Mutating a minibinder against an Akkermansia TlpA family reductase

A tryptophan sat in a loop at the binding site, immediately before the Cys-Gly-Pro-Cys motif typical of thioredoxin-like proteins. It belonged to the target, a TlpA family protein disulfide reductase from Akkermansia sp. All structures and binding outcomes described here were computed, not measured.

Target sequence: MGKPLSEWSSMPSGPLAEEMKGQTYMLEDGKLKKKDGKLNAKYFILYFSASWCGPCCRNAPHSVESYNKVVKENPDVEVIMCNLDQNLEAAQKWAAANNMPWPVLLRKDLTEMAKKVAPRGIPTMVLMDKDGKALQSSQNMEQLVKAAGSSRPSR

Starting binder, 65 residues: NKEEEEEIEELFKFSLSIIKEFGSEEHVKILEKSYEEVKEEDDYPFFKIIATNLLMNAIERKLNQ

The two are predicted to dock like this:
């Protein structure tokens, strides 16, 4: 008596991932192309940012370094940039300029959960569980990844 | 809600006047497009972010002249 298929299909895709499925872009060969990130992550960091924002531009290279260090190989956490640029062309130019490694939601495609947690200012990162509950906000990606690790259910 | 809609319109008009005077033509276009895209109350937070950041940029440009 093996495991039922429904048990396998119930593995960890939550409402937040379902809203983003088919909606994000990733940089490939200098262009943003539709591609999903780690939809099975236990936690998501919604990273609100824009290329017209000076502090955001200063933050972006540090965030790329942090992503490559603590997120890229971590199956439990994904970063989604909620990009507030005016269109795909602007977001693409900026992503290419920084070799951005994360999935991007364009302004027009921001999800209901992203809208509910929109910060007062940018750059801001919001750590969320897969059910869309906001847990913590910061401008420091590594801090949020550590916070996600300490939230891990043990029993 | 009518009160929040009026607040957004007032923010747009104020920001536009400042950005036209001290900001860039590119930033004027960004502000205008962002305002045109406000269709529902759940767009208000994103417009506020955009307008506020463009305002601060314009103010910084003026102070650094």
């Amino acid at each position: 008596m093996g495991k039922p298929l429904s048990e396998w299909s119930s593995m960890p895709s939550g409402p937040l991932a379902e809203e983003m499925k088919g909606q994000t872009y990733m940089l490939e060969d200098g262009k943003l192309k539709k591609k999903d990130g780690k939809l099975n992550a236990k936690y998501f960091i919604l990273y609100f940012s824009a290329s017209w924002c000076g502090p955001c531009c200063r933050n972006a290279p540090h965030s790329v370094e942090s992503y490559n260090k603590v997120v890229k190989e971590n199956p439990d956490v994904e970063v989604i940039m909620c990009n507030l640029d005016q269109n795909l062309e602007a977001a693409q130019k900026w992503a290419a300029a920084n070799n951005m490694p994360w999935p991007v939601l364009l302004r027009k495609d921001l999800t209901e959960m992203a809208k509910k947690v929109a910060p007062r200012g940018i750059p801001t990162m919001v750590l969320m569980d897969k059910d869309g509950k906001a847990l913590q906000s910061s401008q420091n990606m590594e801090q949020l990844v550590k916070a996600a690790g300490s939230s891990r259910p043990s029993r | 809600n009518k009160e929040e809609e009026e607040e957004i319109e007032e923010l747009f008009k104020f920001s536009l006047s400042i950005i036209k005077e001290f900001g860039s033509e590119e930033h004027v276009k960004i502000l205008e497009k962002s305002y045109e895209e406000v269709k529902e109350e759940d767009d208000y937070p994103f417009f506020k972010i955009i307008a506020t950041n463009l305002l601060m940029n314009a103010i910084e440009r003026k102070l650094n002249q």

That tryptophan, Trp52, initially touched Ile30 on the binder's second helix and Ile50, Asn53 and Leu54 on its third. Binder Phe46 and Ile49 lay against a largely hydrophobic patch around target Leu84, and binder Asp43 formed a salt bridge with target Arg107. Each mutant was built from, and compared with, the working design, meaning the best binder up to that point.

With F46R, predicted binding was weaker. The phenylalanine, on the third helix, had rested against target Phe48, Leu84, Arg107, Leu110, Lys115 and Ala118, and the mutant could not be placed reliably. Arginine probably suited neither the hydrophobic surface nor the positive charges beside it.

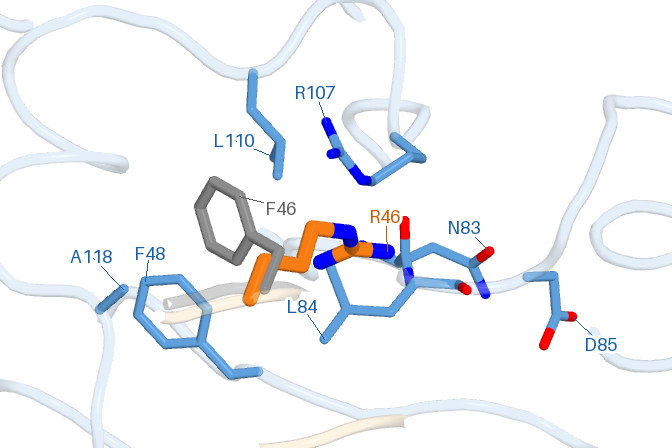
F46R laid onto the earlier pose near target Phe48, Leu84 and Leu110, with the old side chain gray, the new one orange and target residues blue. These views use one predicted model apiece and draw its polar contacts as dashes; the discussion ignores those that don't recur across predictions.

K33N and I49G together were expected to hurt. Binder Lys33 had leaned on target Gln86, and Ile49 had covered target Leu84, Pro119 and Ile122. No dependable pose emerged. Glycine removes the side chain and tends to destabilize helices, making it the likelier cause, though the mutations were not separated.

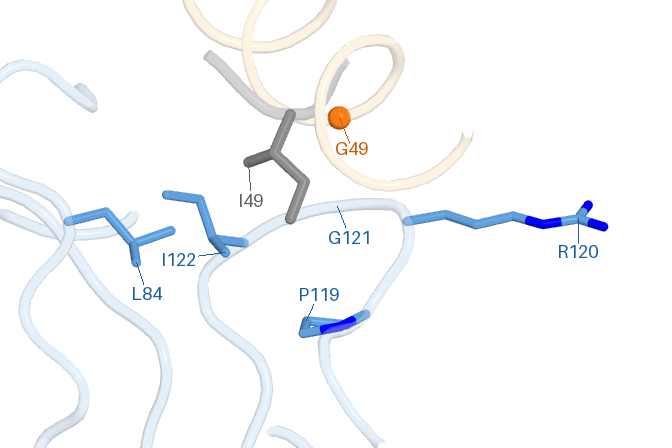
I49G beside target Leu84, Pro119 and Ile122.

Predicted binding also weakened with D42Y and I50N. Removing binder Asp42 took a negative charge away from target Glu112, which might have been useful, but asparagine put a polar amide where Ile50 had met target Trp52. The position of the binder became uncertain.

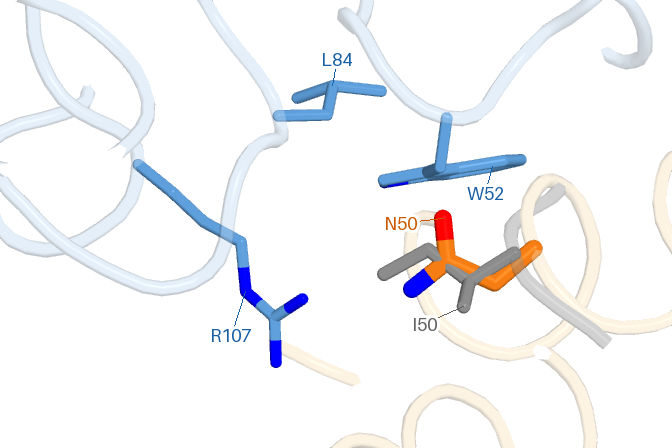
I50N with target Trp52, Leu84 and Arg107.

E25K and S34D, both on the second helix, were expected to help, and this mutant became the working design. Position 25 had no lasting target contact before or after. Ser34 had none either, but Asp34 formed a salt bridge with target Arg107, the most direct explanation. Binder Phe46 also gained contact with target Ala114.

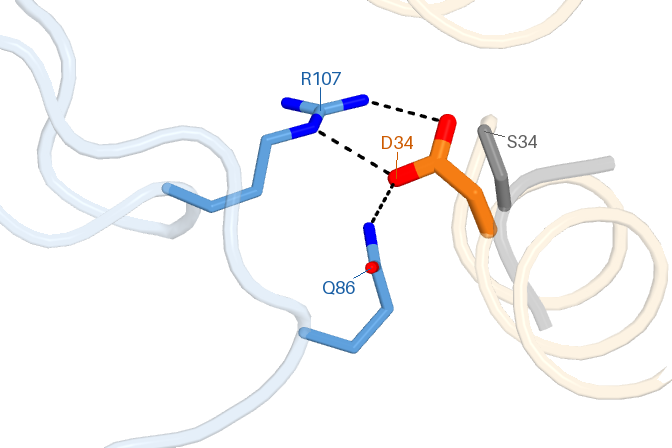
S34D near target Gln86 and Arg107.

The combination of D42E, D43Y, F47I and I50L made predicted binding much weaker. Binder Asp42 had by then paired with target Lys115 and Asp43 with Arg107, while Phe47 grazed Arg107 and Ile50 touched Trp52. Tyrosine could not have kept the Asp43 salt bridge, but without a credible pose no single mutation could be blamed.

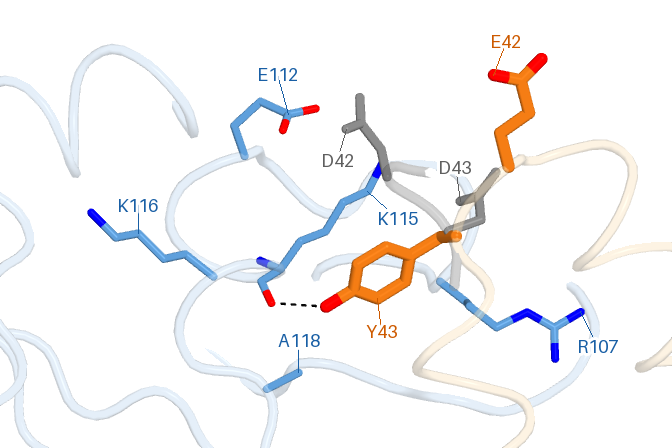
D43Y and D42E near target Arg107, Glu112 and Lys115.

D43E alone was expected to hurt. The salt bridge from binder Asp43 to target Arg107 gave way to an uncertain pose, although the charge was unchanged. Glutamate's extra methylene may have misplaced the carboxylate in this version of the binder.

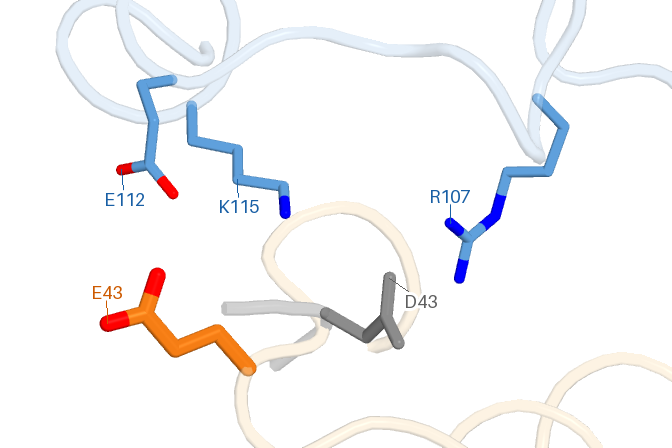
D43E overlaid on the earlier pose, with target Arg107, Glu112 and Lys115.

For I30T, D34R and F46V, predicted binding was far weaker, with no trustworthy model of the complex. Binder Ile30 had contacted target Trp52 and Gln86, Asp34 had paired with Arg107, and Phe46 had spanned the hydrophobic patch. Shrinking the nonpolar side chains while facing one arginine with another could all have contributed.

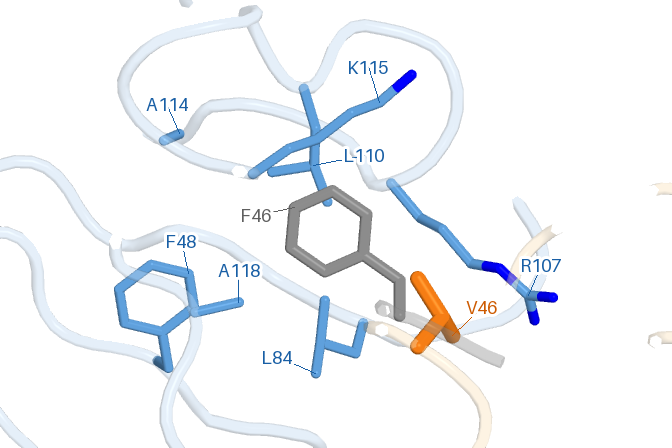
F46V among target Phe48, Leu84, Leu110 and Ala118.

The reversion D34S weakened predicted binding. Serine made hydrogen bonds to target Arg107, including to its backbone, but could not replace the salt bridge. The binder also lost its Asp42–Lys115 and Asp43–Arg107 pairings with the target, and Phe46 left Arg107. This single mutation supported a role for Asp34 in the earlier gain, perhaps by steadying the neighboring contacts.

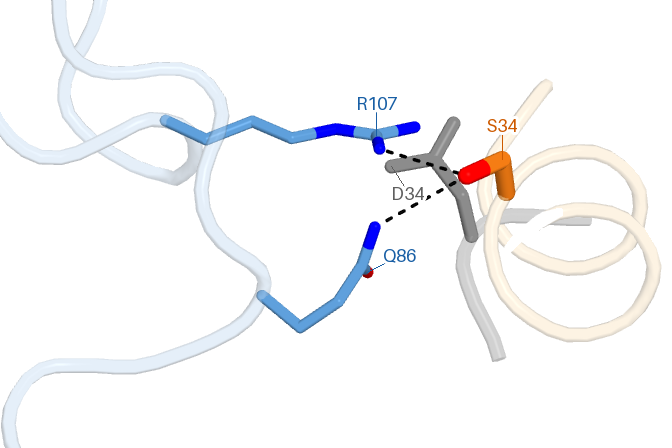
D34S beside target Gln86 and Arg107.

With K39T, F46I and N57M, predicted binding was stronger, and all three were carried forward. Loop position 39 stayed clear of the target. Ile46 kept target Arg107, Leu110 and Lys115 but gave up the phenylalanine's other contacts, while Met57 reached target Trp52 and Cys53, where asparagine had made no steady contact. Binder Asp42 also no longer sat close to target Glu112. Methionine's long nonpolar chain may have helped, but its share was not isolated.

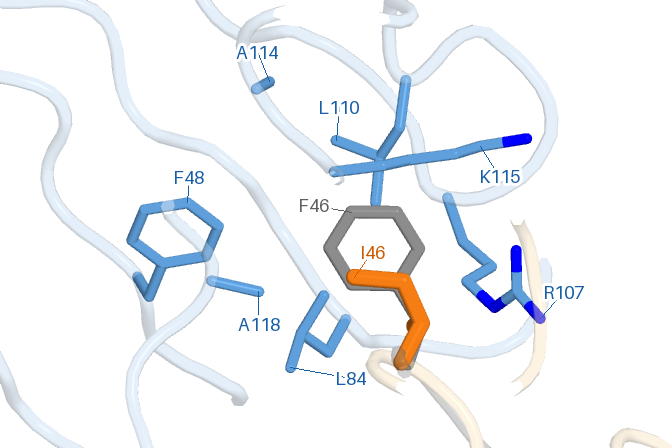
F46I with target Arg107, Leu110 and Lys115.

H27L and I50L were expected to hurt badly. Binder His27 had brushed target Trp52, and Leu27 made no steady contact. Leu50 kept target Trp52 and Leu84 and added Arg107, with which binder Glu37 now paired. However, binder Ile30 left Trp52, Lys33 left Gln86, and Asp42 lost Lys115 and approached the like charge of Glu112. The binder seemed to have settled differently, at a net cost.

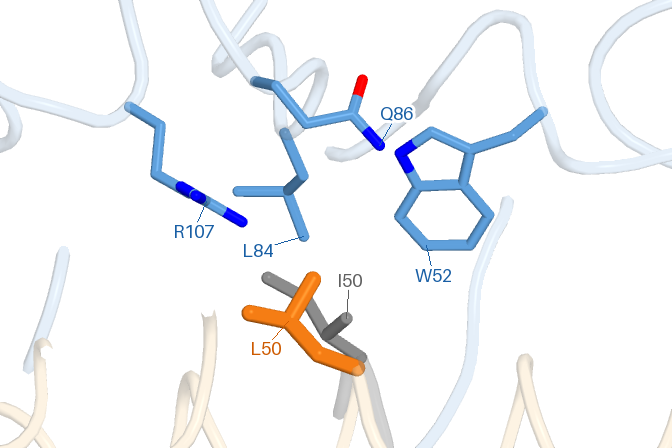
I50L among target Trp52, Leu84, Gln86 and Arg107.

V38L strengthened predicted binding and was kept. The valine, in a binder loop, had only grazed target Arg107, and leucine had no steady target contact. Elsewhere, binder Asn53 gained a hydrogen bond to the backbone of target Ile122, and Asp42 lost packing against Lys115 while keeping the salt bridge. Any benefit was probably indirect.

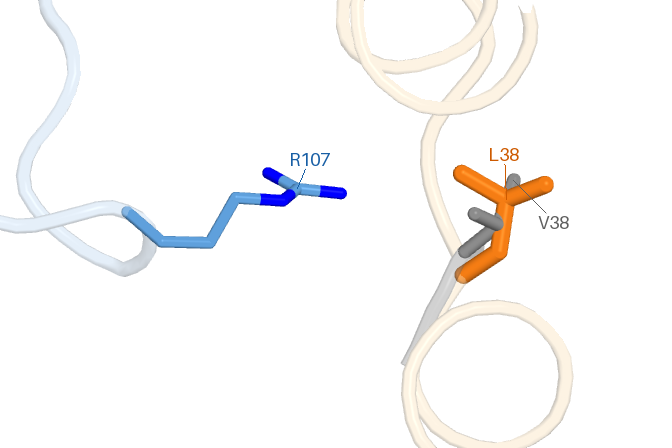
V38L near target Arg107.

L54M left predicted binding about the same and was not adopted. Methionine lay against target Trp52 as leucine had, suggesting that either nonpolar chain would serve. Binder Asn53 gained a hydrogen bond to the backbone of target Arg120, while the binder lost the Lys33 and Asp34 contacts with Gln86 and the Asp43 bridge to Arg107.

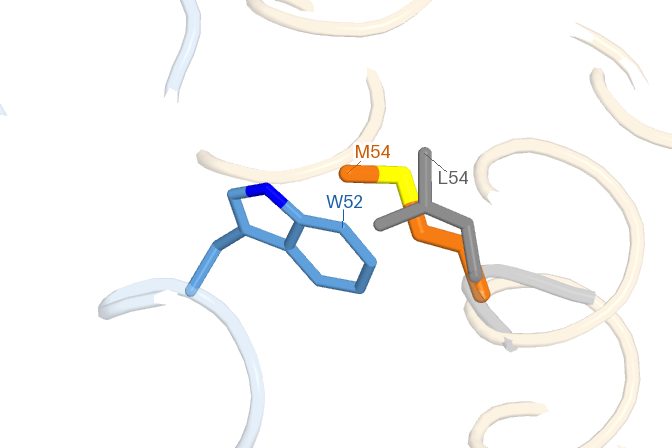
L54M against target Trp52.

After I30F, I49M and I50Y, predicted binding was much weaker and the pose unresolved. Binder Ile30 and Ile50 had both touched target Trp52, and Ile49 had lain on Leu84, Ala118 and Pro119. Aromatic rings may have crowded spaces that isoleucine already filled.

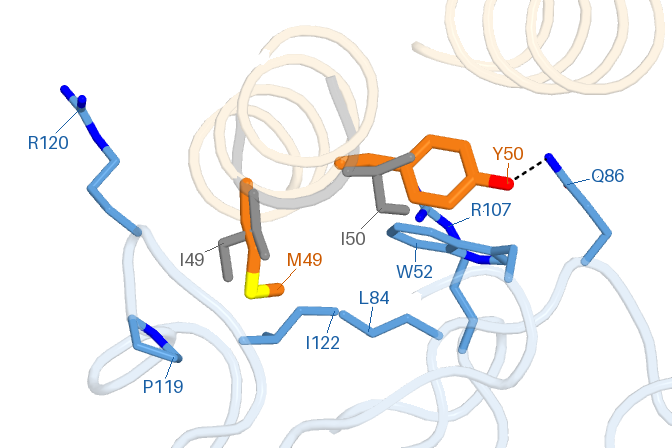
I49M and I50Y with target Trp52, Leu84, Pro119 and Ile122.

I30S, D43N and I50Q were likewise expected to hurt severely, and gave no convincing complex. Polar side chains replaced the binder isoleucines beside target Trp52, and a neutral amide replaced the acid that had bridged target Arg107 and Lys115. Hydrophobic packing and charge pairing were probably both compromised.

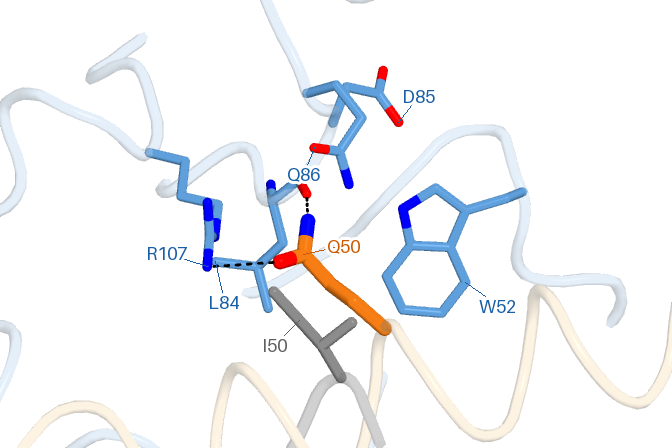
I50Q near target Trp52, Leu84 and Gln86.

Predicted binding was far weaker with S24T, D43E, N53T and L54F, and the binder found no reliable placement. Its loop residue Ser24 had been off the interface, Asp43 had bridged target Arg107 and Lys115, and Asn53 and Leu54 had touched target Trp52. Threonine might have lacked asparagine's reach to the Ile122 backbone, or phenylalanine might have crowded the tryptophan.

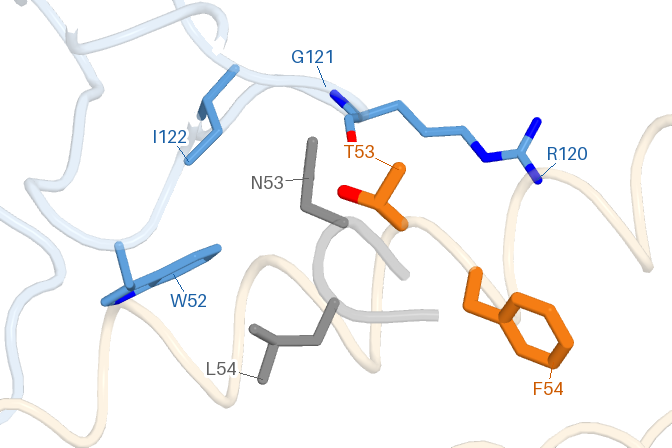
N53T and L54F superimposed on the earlier pose, with target Trp52 and Ile122.

D34E, D42E, I50F and M57K were expected to do substantial harm. The binder's aspartates had paired with target Arg107 and Lys115, Ile50 had touched Trp52 and Leu84, and Met57 had covered Trp52 and Cys53. Longer acids, a bulky ring and a new charge on a nonpolar surface were all plausible causes, which the uncertain pose could not distinguish.

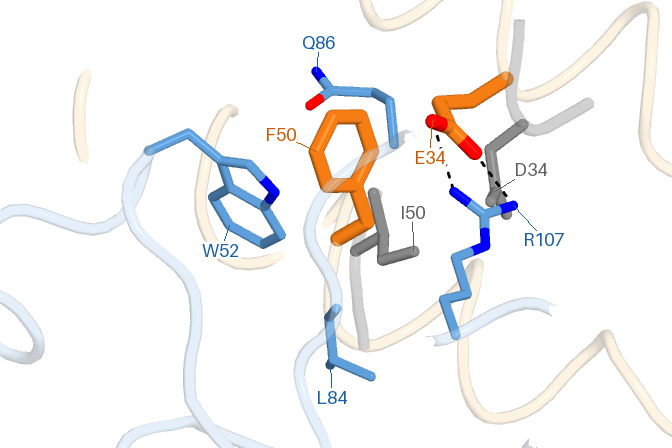
I50F and D34E with target Trp52, Leu84, Gln86 and Arg107.

D34W by itself made predicted binding much weaker, leaving no well-defined complex. Binder Asp34 had held a hydrogen bond to target Gln86 and the salt bridge to Arg107. Tryptophan fared worse than serine had in an earlier design, suggesting that bulk compounded the loss of charge.

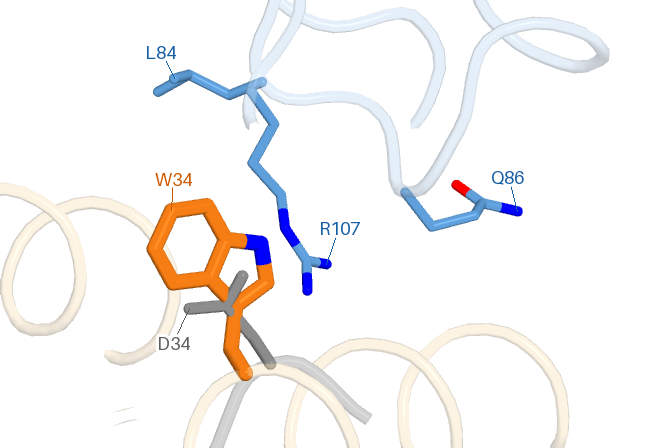
D34W beside target Leu84, Gln86 and Arg107.

F22Y, E32K, D43E and N53T together were expected to help, giving a new working design. Positions 22 and 32 stayed off the interface. Glu43 kept the bridges to target Arg107 and Lys115, and Thr53 still touched Trp52 and Ile122, though without the backbone hydrogen bond. Binder Ile49 gained target Gly121, while Asp34 lost Gln86 and Met57 lost Trp52. These contacts did not clearly explain the gain. D43E and N53T had both appeared in a much poorer mutant, and D43E had been unfavorable alone, so their effects apparently depended on the surrounding sequence.

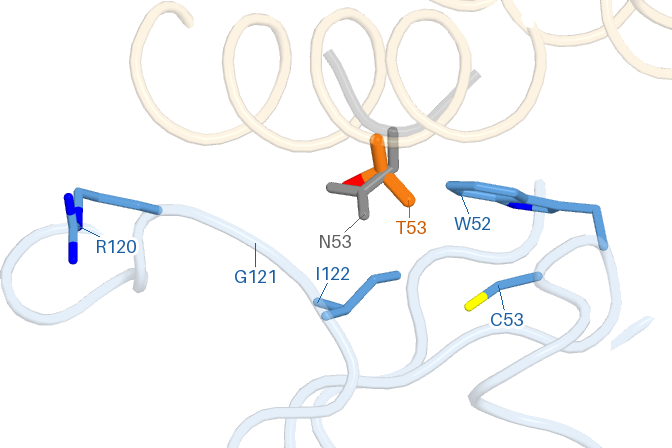
N53T near target Trp52, Gly121 and Ile122.

With P45V, predicted binding was far weaker and the pose became unreliable. The proline, early in the third helix, had made only slight contact with target Lys115, too little to explain the loss. Its rigid ring may have shaped the start of that helix.

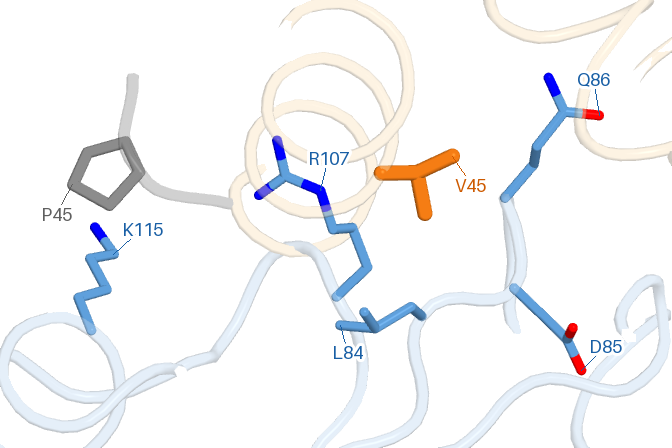
P45V placed on the earlier pose, near target Arg107 and Lys115.

The best design was the mutant that added F22Y, E32K, D43E and N53T to the retained E25K, S34D, K39T, F46I, N57M and V38L. Its predicted binding was far stronger than that of the starting binder, and its interface was modelled with confidence.

Final binder: NKEEEEEIEELFKFSLSIIKEYGSKEHVKILKKDYEELTEEDEYPIFKIIATTLLMMAIERKLNQ

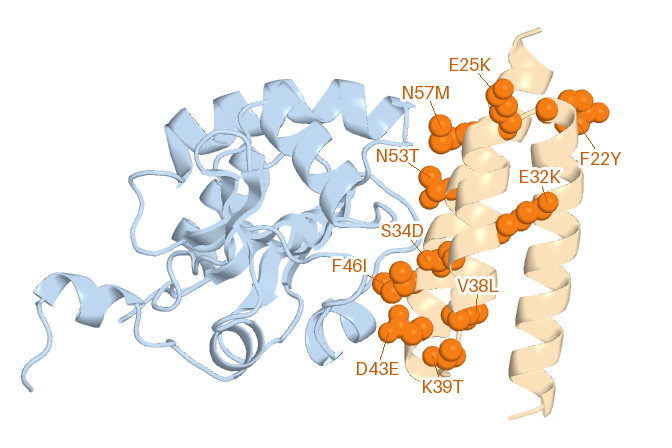
The whole final complex, with the target pale blue, the binder pale orange and side chains that differ from the start as orange spheres.

The predictions favored mostly aliphatic cover for target Trp52, from binder Ile30, Ile50, Thr53 and leucine or methionine at 54. Binder His27 hydrogen bonded to the tryptophan's backbone, Lys33 to that of target Gln86, and Met57 reached target Cys53. Binder Ile46 lay on target Arg107 and Leu110, and Ile49 on Ala118, Pro119 and Gly121. Beside this packing, the models favored binder acids facing the target's positive charges: Asp34 at Arg107, Asp42 at Lys115, and position 43 at both, with the choice of aspartate or glutamate there depending on context.

Single mutations argued against arginine at binder position 46, serine or tryptophan at 34, and valine in place of Pro45. Every mutant that replaced Ile30, Ile49 or Ile50 also had weaker predicted binding, but each carried other mutations, so the preference for those isoleucines was less certain.